# Tuning an antibody Fv against a Petrotoga cofactor biosynthesis protein

The target was a dinitrogenase iron-molybdenum cofactor biosynthesis domain-containing protein from Petrotoga, or possibly one domain of it. The site spanned two lysine-bearing helical stretches and a neighbouring strand.

Target sequence: MKIALGIKGSSVNNTHFGMSEKYRIYELENGMLNFIEERINDNFTQHKHSEVEDIMEILSDCNVWVAKSKGKKSKEVIMKSGYTPLIINSDSIQEAEKKIVKALDHR

Starting Fv: VH: EVQLVESGGGLVQPGGSLRLSCAASGFIFKIFNMNWVRQAPGKGLEWVGQIEDEANDYTTHYAESVKGRFTISRDDSKNSLYLQMNSLKTEDTAVYYCARALPSGSYLIAYWGQGTTVTVSS VL: DIVMTQTPLSLSVTPGQPASISCKSSQSLVDSDGDNDFNWVLQKPGQSPQRLIYEASDRDSGVPDRFSGSGSGTDFTLKISRVEAEDVGVYYCMQGYSLPTFGQGTKLEIK

A model of the two together, with the target as the first chain:
Amino acid sequence: MKIALGIKGSSVNNTHFGMSEKYRIYELENGMLNFIEERINDNFTQHKHSEVEDIMEILSDCNVWVAKSKGKKSKEVIMKSGYTPLIINSDSIQEAEKKIVKALDHR
Amino acid sequence: EVQLVESGGGLVQPGGSLRLSCAASGFIFKIFNMNWVRQAPGKGLEWVGQIEDEANDYTTHYAESVKGRFTISRDDSKNSLYLQMNSLKTEDTAVYYCARALPSGSYLIAYWGQGTTVTVSS
Amino acid sequence: DIVMTQTPLSLSVTPGQPASISCKSSQSLVDSDGDNDFNWVLQKPGQSPQRLIYEASDRDSGVPDRFSGSGSGTDFTLKISRVEAEDVGVYYCMQGYSLPTFGQGTKLEIK
Repeated sequence: MKIALGIKGSSVNNTHFGMSEKYRIYELENGMLNFIEERINDNFTQHKHSEVEDIMEILSDCNVWVAKSKGKKSKEVIMKSGYTPLIINSDSIQEAEKKIVKALDHR
Repeated sequence: EVQLVESGGGLVQPGGSLRLSCAASGFIFKIFNMNWVRQAPGKGLEWVGQIEDEANDYTTHYAESVKGRFTISRDDSKNSLYLQMNSLKTEDTAVYYCARALPSGSYLIAYWGQGTTVTVSS
Repeated sequence: DIVMTQTPLSLSVTPGQPASISCKSSQSLVDSDGDNDFNWVLQKPGQSPQRLIYEASDRDSGVPDRFSGSGSGTDFTLKISRVEAEDVGVYYCMQGYSLPTFGQGTKLEIK
């Protein structure tokens, strides 16, 4: 299971998922969240979020897309595109990683 | 394909208890907020309550009409949602639907089960 | 609780003619993300409810384009451009801005 965490600045992206500057990519295996890589959002601008189709070019292999955003339209579009939106309530990357394990670990 | 299948409905006397179950499949159950909604015979839809996911500490919310009498729970290892109904009243007679909301704190309902019928009668 | 008021409560339509259903909320349903926390739900005879329109205006998968939702804040409208026999049922508005509440329902029948 590959997981993408949206990042803006030095923290978890707290706005629209398409406003992420980069994504931290993880793999969850046996309750362990393993960092794989960072992927730059080449479509990022300060004034316009990326469309889901543009984000799919970066994240098509990621089953779960993680952000802090509560935007209901973006959740619906992500789900309709075949991905799972996971919303967490944390600004820090470290706390977000713990919450991702808690939410997705079935052990 | 998303599926929600309710069970446990039946006939019960006022003051009695009943436990409803909902078996979920076709999605990552443990990250979704789950709901119960009911419909009295010939009446409209009434939201009963919601349970949030584990990341939000399984927080529950209830309609005022059922607070203190109904308890929502879930078992993520079994992909199952439950409704424990105590101190049943005749006005609790309804079809009870299991319903999936959006992840994390949302009350908007996206998917509905087939329903199970509860009849509270003397 | 947020009160959802539907009009009309019953509607009888000749096939091929348009239909319009109004829903008004007792307060604004626009959330902090600028989204309307408002859905239209259809319950066909003998069936479970199913979502028709989400976020006031977006059609769910498989919903024909003769259905359109509009409105924002407190005033919402569902339109069917040409009613067909399969459109028969009870239409509910619902809000998810806070603890969910539903409109009374509008029964659509064919003349």

All structures and binding effects here were computed, not measured, and may be mistaken. Antibody residues carry a VH or VL label, and unlabelled residues belong to the target. Numbering is sequential along each chain.

## 1. VH L102S + VL D37A

In the starting design, VH Leu102 in CDR-H3 lay against Lys72, Lys75 and Glu76, while VL Asp37 in CDR-L1 formed a salt bridge with Lys72. Computed binding went down. No reliable pose emerged, but shortening both side chains plausibly cost packing and charge pairing around Lys72.

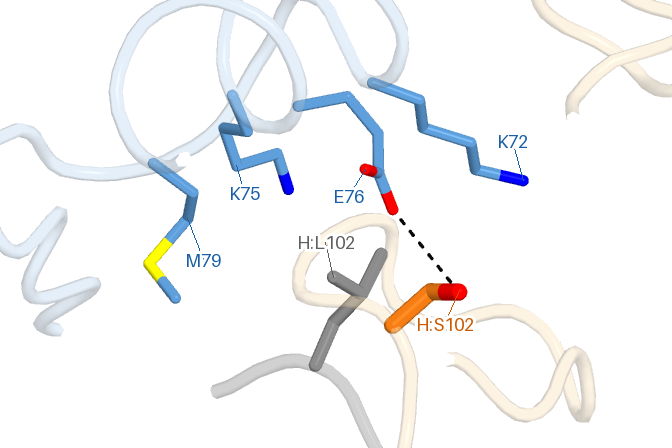
VH L102S beside Lys72, Lys75, Glu76 and Met79, with the old side chain gray, the new one orange and target residues blue. In every panel, a dashed line is a polar contact in that particular model; the text counts only contacts that most of the models share.

## 2. VH F32K + VH D57L + VH P103N

VH Phe32 in CDR-H1 rested on Met79, the VH Pro103 backbone hydrogen-bonded to Lys75, and VH Asp57 had no consistent partner. The modelled interface deteriorated. The binding geometry was uncertain, though a charged lysine would seem a poor substitute for an aromatic ring against methionine.

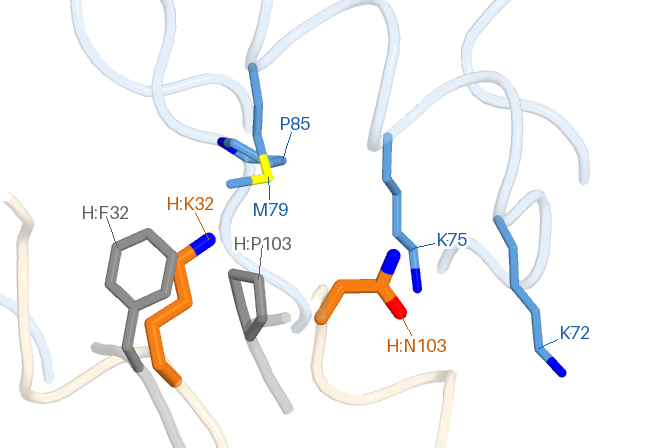
VH P103N and VH F32K near Lys72, Lys75, Met79 and Pro85.

## 3. VH K30E + VH I31Y + VH S106E

In CDR-H1, VH Lys30 touched Ala103 and hydrogen-bonded to the Asp105 backbone, while VH Ile31 covered Thr84 and Leu86 on the strand. VH Ser106 only grazed Lys72. The result was a predicted loss. Tyrosine may have crowded the strand, but no dependable pose supported that inference.

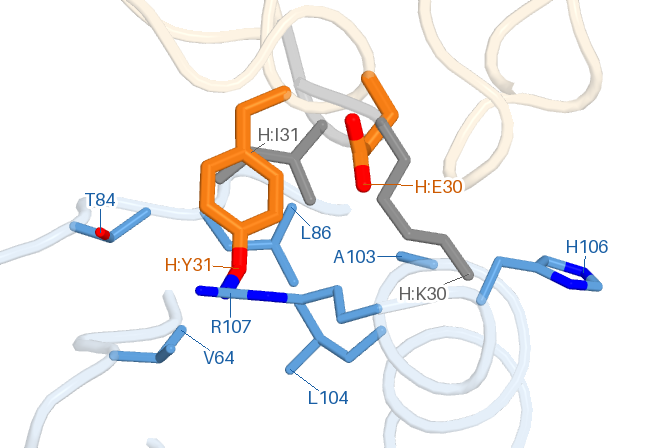
VH I31Y and VH K30E with Thr84, Leu86, Ala103 and His106.

## 4. VL D35P + VL D60Y

VL Asp35 hydrogen-bonded to the backbone of Lys72 and Lys73, and VL Asp60 in CDR-L2 paired with Lys80. The modelled interaction got weaker. Although the new contacts were unclear, removing two carboxylates probably made VL a poorer match for this lysine-rich helix.

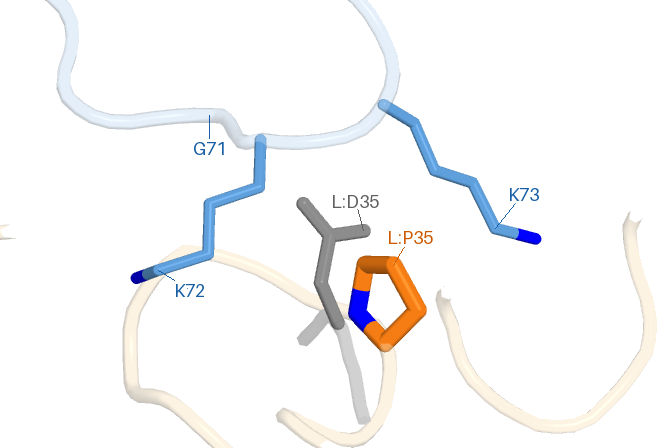
VL D35P, overlaid on the earlier design's pose, by Gly71, Lys72 and Lys73.

## 5. VH K30S + VL D58N

VH Lys30 contacted Ala103 and Asp105, while VL Asp58 in CDR-L2 made a salt bridge with Lys73. Together, the replacements were predicted to diminish binding. The Fv could not be placed reliably, but neutral asparagine cannot keep a salt bridge, which offered one explanation.

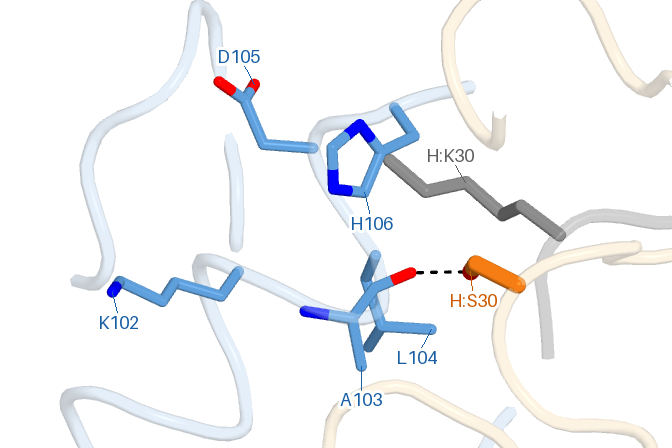
VH K30S alongside the target stretch from Lys102 to His106.

## 6. VH I31K + VL E55D

VH Ile31 sat on Thr84 and Leu86, and VL Glu55 leaned against Lys73. Computed binding fell, leaving no trustworthy pose. A charge beside Leu86 may have been costly, or the shorter aspartate may have lacked reach.

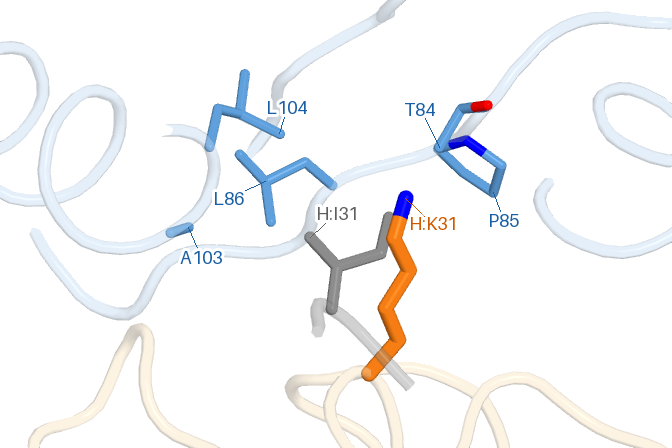
VH I31K among Thr84, Leu86, Ala103 and Leu104.

## 7. VH I31F + VH L108Q + VL D58Q

This variant altered the strand contact of VH Ile31, the glancing contact of VH Leu108 with Lys72, and the bridge from VL Asp58 to Lys73. It gave a predicted loss, so the starting design remained the current lead. With the pose unresolved, both aromatic bulk and the lost charge were possible causes.

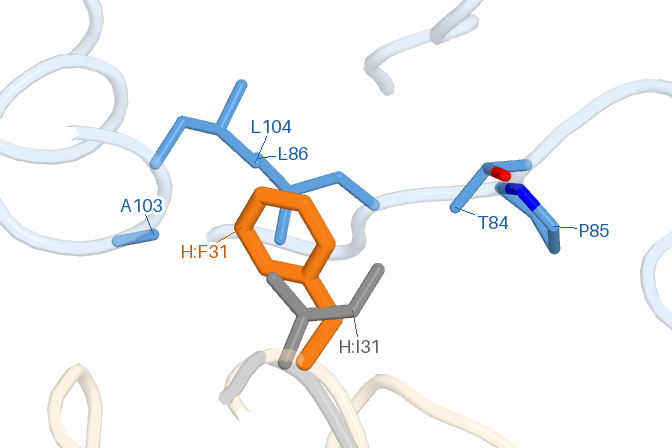
VH I31F, superimposed on the earlier design's pose, near Thr84, Leu86 and Ala103.

## 8. VH K30S + VH E54V

VH Lys30 reached Ala103 and the Asp105 backbone, and VH Glu54 in CDR-H2 lay against Lys102. Computed binding went up, and both replacements were carried forward.

VH Ser30 hydrogen-bonded to the Ala103 backbone, and VH Val54 covered both Lys102 and Ala103. Elsewhere, VH Pro103 gained packing against Met79. Compact side chains probably suited this helix, with valine matching the alanine methyl and the hydrocarbon stem of the lysine. The same serine had appeared in variant 5, so it did not guarantee a predicted gain.

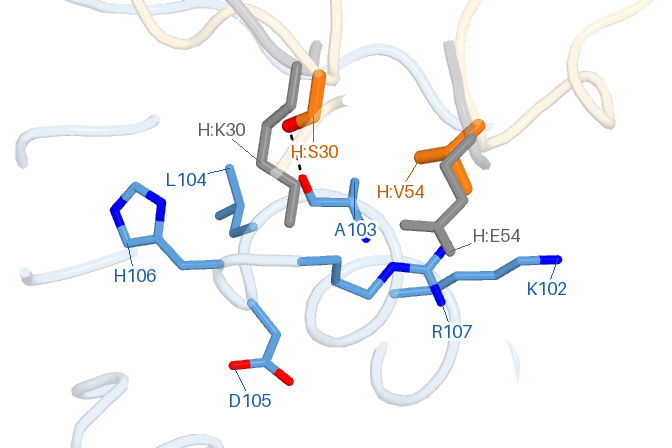
VH K30S and VH E54V beside Lys102, Ala103, Asp105 and His106.

## 9. VH S30F + VH F32K + VH V54W

In the current lead, VH Ser30 bonded to the Ala103 backbone, VH Phe32 met Met79, and VH Val54 touched Lys102 and Ala103. The modelled interface deteriorated sharply, and no pose was convincing. Large rings may not have fitted against the helix, and VH F32K had now featured in two predicted losses.

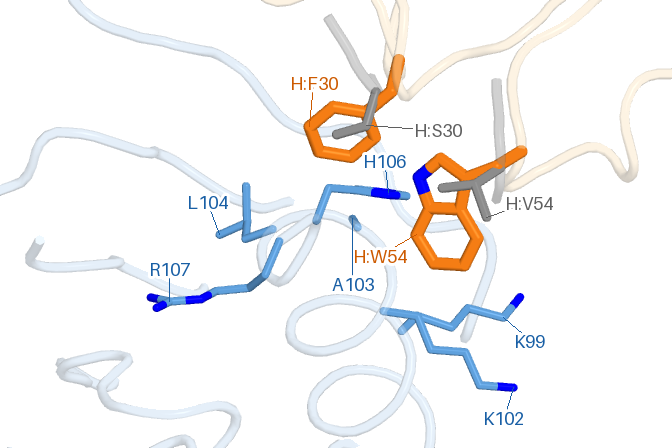
VH V54W and VH S30F near Lys99, Lys102, Ala103 and His106.

## 10. VH I28V + VH P103I

VH Ile28 contacted Thr84 and Leu104, while VH Pro103 combined Met79 packing with a hydrogen bond from its backbone to Lys75. The modelled interaction weakened.

VH Val28 made no lasting contact. VH Ile103 lay against Lys75 and Met79 but lacked the hydrogen bond. These losses apparently outweighed a bond gained between VL Asp35 and the Lys73 backbone.

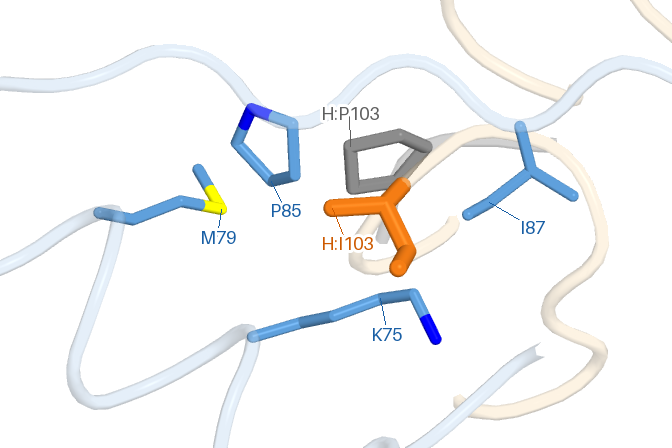
VH P103I with Lys75, Met79, Pro85 and Ile87.

## 11. VH F32Y + VH A55L + VH L102I

VH Phe32 rested on Met79 and VH Leu102 on Lys72 and Glu76, whereas VH Ala55 in CDR-H2 had no stable contact. The predicted gain was large, and this variant became the current lead.

VH Leu55 stretched across Lys99, Lys102 and Ala103, while VH Tyr32 and VH Ile102 only skimmed the target. VH Ile31 also reached Ala103, and VH Ser104 and VL Asp35 gained hydrogen bonds to the backbones of Ile87 and Lys72, respectively. Leucine burying more of the helix was the likeliest explanation, although it was never tested alone.

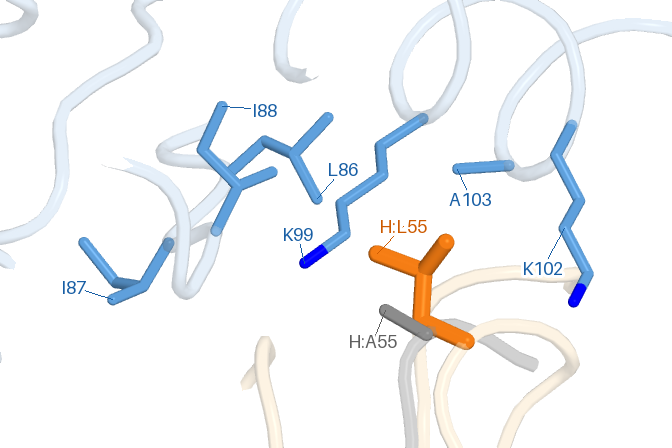
VH A55L near Leu86, Ile88, Lys99, Lys102 and Ala103.

## 12. VH I31T + VH L55H + VL S61T

VH Ile31 touched Leu86 and Ala103, VH Leu55 spanned Lys99, Lys102 and Ala103, and VL Ser61 brushed Lys80. Computed binding dropped steeply. No clear pose remained, but making both VH positions more polar plausibly undermined the hydrophobic packing around Ala103.

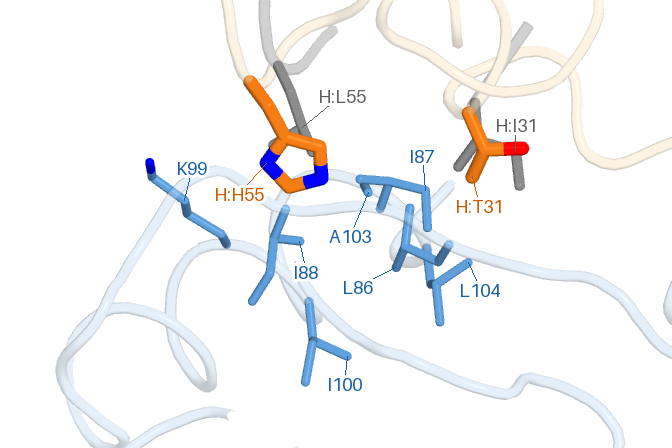
VH L55H and VH I31T with Leu86, Ile88, Lys99 and Ala103.

## 13. VH L55Y + VH P103D + VL E55Q

VH Leu55 lay along the Ala103 helix, VH Pro103 engaged Lys75, Met79 and Pro85, and VL Glu55 contacted Lys72 and Lys73. The combination was predicted to diminish binding greatly. Without a credible pose, the candidate causes were an oversized ring, a carboxylate on a nonpolar patch and a lost charge beside the lysines.

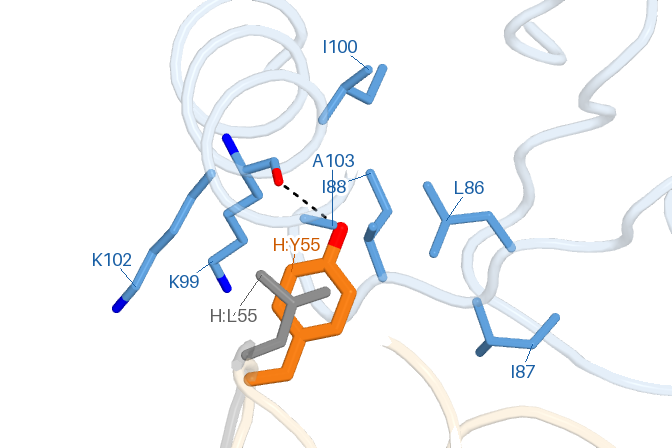
VH L55Y beside Ile88, Lys99, Lys102 and Ala103.

## 14. VH Y32F + VH S104Q

VH Tyr32 scarcely reached Met79, while VH Ser104 in CDR-H3 touched Ile87 and hydrogen-bonded to its backbone. The modelled interface improved, and both replacements joined the current lead.

The restored VH Phe32 settled against Met79. VH Gln104 kept the Ile87 contacts and added a hydrogen bond from its own backbone to Lys75. VH Ile31 traded Ala103 for Thr84, while VL Asp33 lost packing with Lys70 and VL Asp35 its bond to Lys72. Better methionine packing, the added hydrogen bond or both could have been responsible.

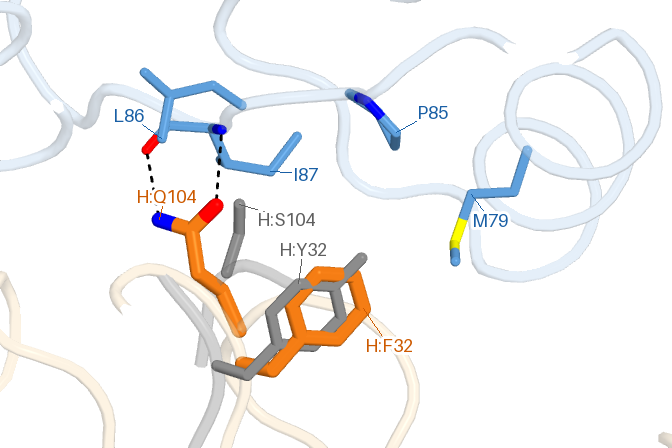
VH S104Q and VH Y32F with Met79, Pro85, Leu86 and Ile87.

## 15. VL D33E + VL D58Y

VL Asp33 grazed Lys70 and Lys72, and VL Asp58 formed its salt bridge with Lys73. Computed binding was essentially unchanged, and the current lead stayed. VL Glu33 remained peripheral, while VL Tyr58 took up packing against Lys73 as VL Glu55 lost it. The ring may have compensated for the missing bridge.

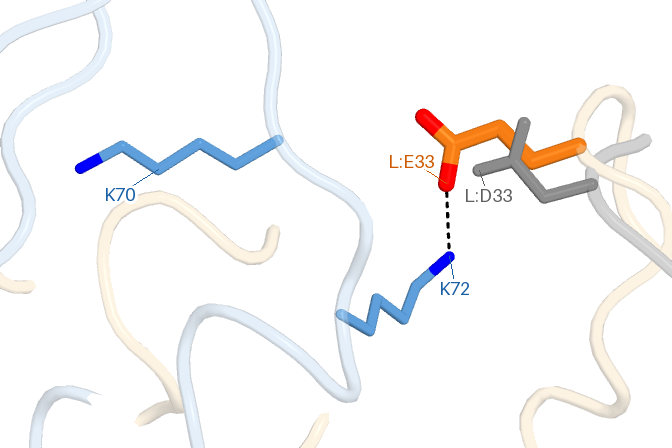
VL D33E near Lys70 and Lys72.

## 16. VH I31L + VH L108I + VL D58L

VH Ile31 covered Thr84 and Leu86, VH Leu108 leaned on Lys72, and VL Asp58 paired with Lys73. The modelled interaction held about level, so nothing was carried forward.

VH Leu31 additionally reached Ala103 and Leu104, but VH Ile108 only brushed Glu76, VL Leu58 had no regular partner, and VH Asp57 lost a salt bridge to Lys102. Extra packing may have balanced those losses.

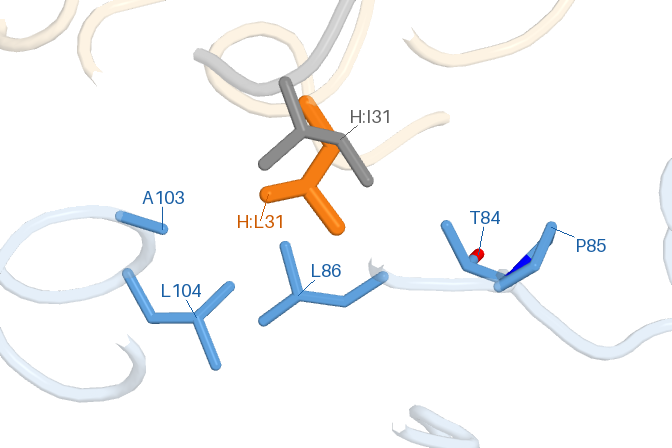
VH I31L among Thr84, Leu86, Ala103 and Leu104.

## 17. VH R100T + VH I102L + VL Y54Q

VH Arg100 lightly touched Met79, VH Ile102 rested on Lys72, and the framework residue VL Tyr54 lay against Glu76. Computed binding went down. VH Thr100 made no steady contact, while VH Leu102 and VL Gln54 both met Glu76. These modest shifts did not clearly explain the result.

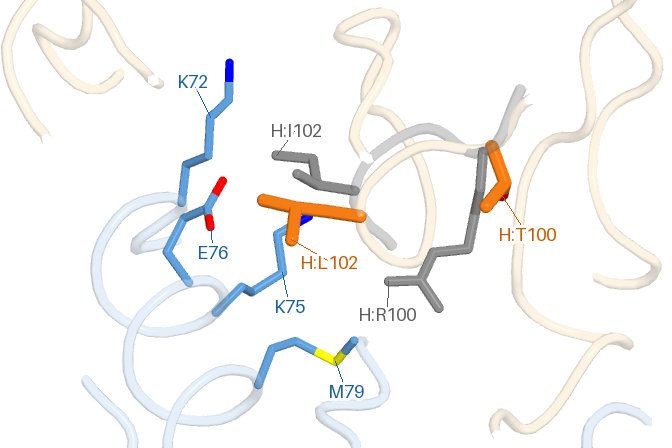
VH I102L and VH R100T with Lys72, Lys75, Glu76 and Met79.

## What this target wants from a binder

Variant 14 was the best overall, with a large predicted gain over the start. It carried VH K30S + VH E54V + VH A55L + VH L102I + VH S104Q, with VL unchanged.

Final Fv: VH: EVQLVESGGGLVQPGGSLRLSCAASGFIFSIFNMNWVRQAPGKGLEWVGQIEDVLNDYTTHYAESVKGRFTISRDDSKNSLYLQMNSLKTEDTAVYYCARAIPQGSYLIAYWGQGTTVTVSS VL: DIVMTQTPLSLSVTPGQPASISCKSSQSLVDSDGDNDFNWVLQKPGQSPQRLIYEASDRDSGVPDRFSGSGSGTDFTLKISRVEAEDVGVYYCMQGYSLPTFGQGTKLEIK

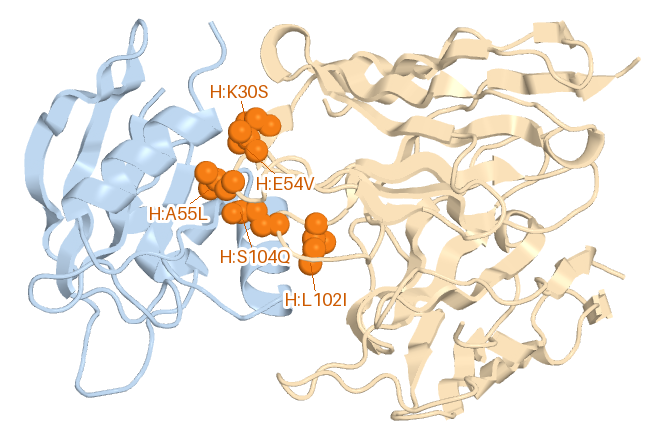
The final complex, with the target pale blue, the Fv pale orange and side chains differing from the start shown as orange spheres.

Because replacements came in groups, preferences at single positions remain inferences. Along the Ala103 helix, the predictions favored a small hydrogen-bonding residue at VH 30 and aliphatic side chains at VH 54 and VH 55. Around Met79 and the strand, they favored VH Ile28, isoleucine or leucine at VH 31, VH Phe32 and VH Pro103, with VH Gln104 bonding to the Ile87 backbone.

At Lys72, the favored arrangement combined packing from VH Ile102 and VH Leu108 with salt bridges from VL Asp31 and VL Asp37. Nearby, VL Glu55 lay against Lys72 and Lys73, and VL Arg51 paired with Glu76. The acid at VL 58 appeared replaceable, at least by tyrosine or leucine in the later variants.

The predictions disfavored combinations that put charges at VH 31, VH 32 or VH 103, placed aromatic rings at VH 30, VH 31, VH 54 or VH 55, or stripped several VL acids from the lysine-rich helix at once.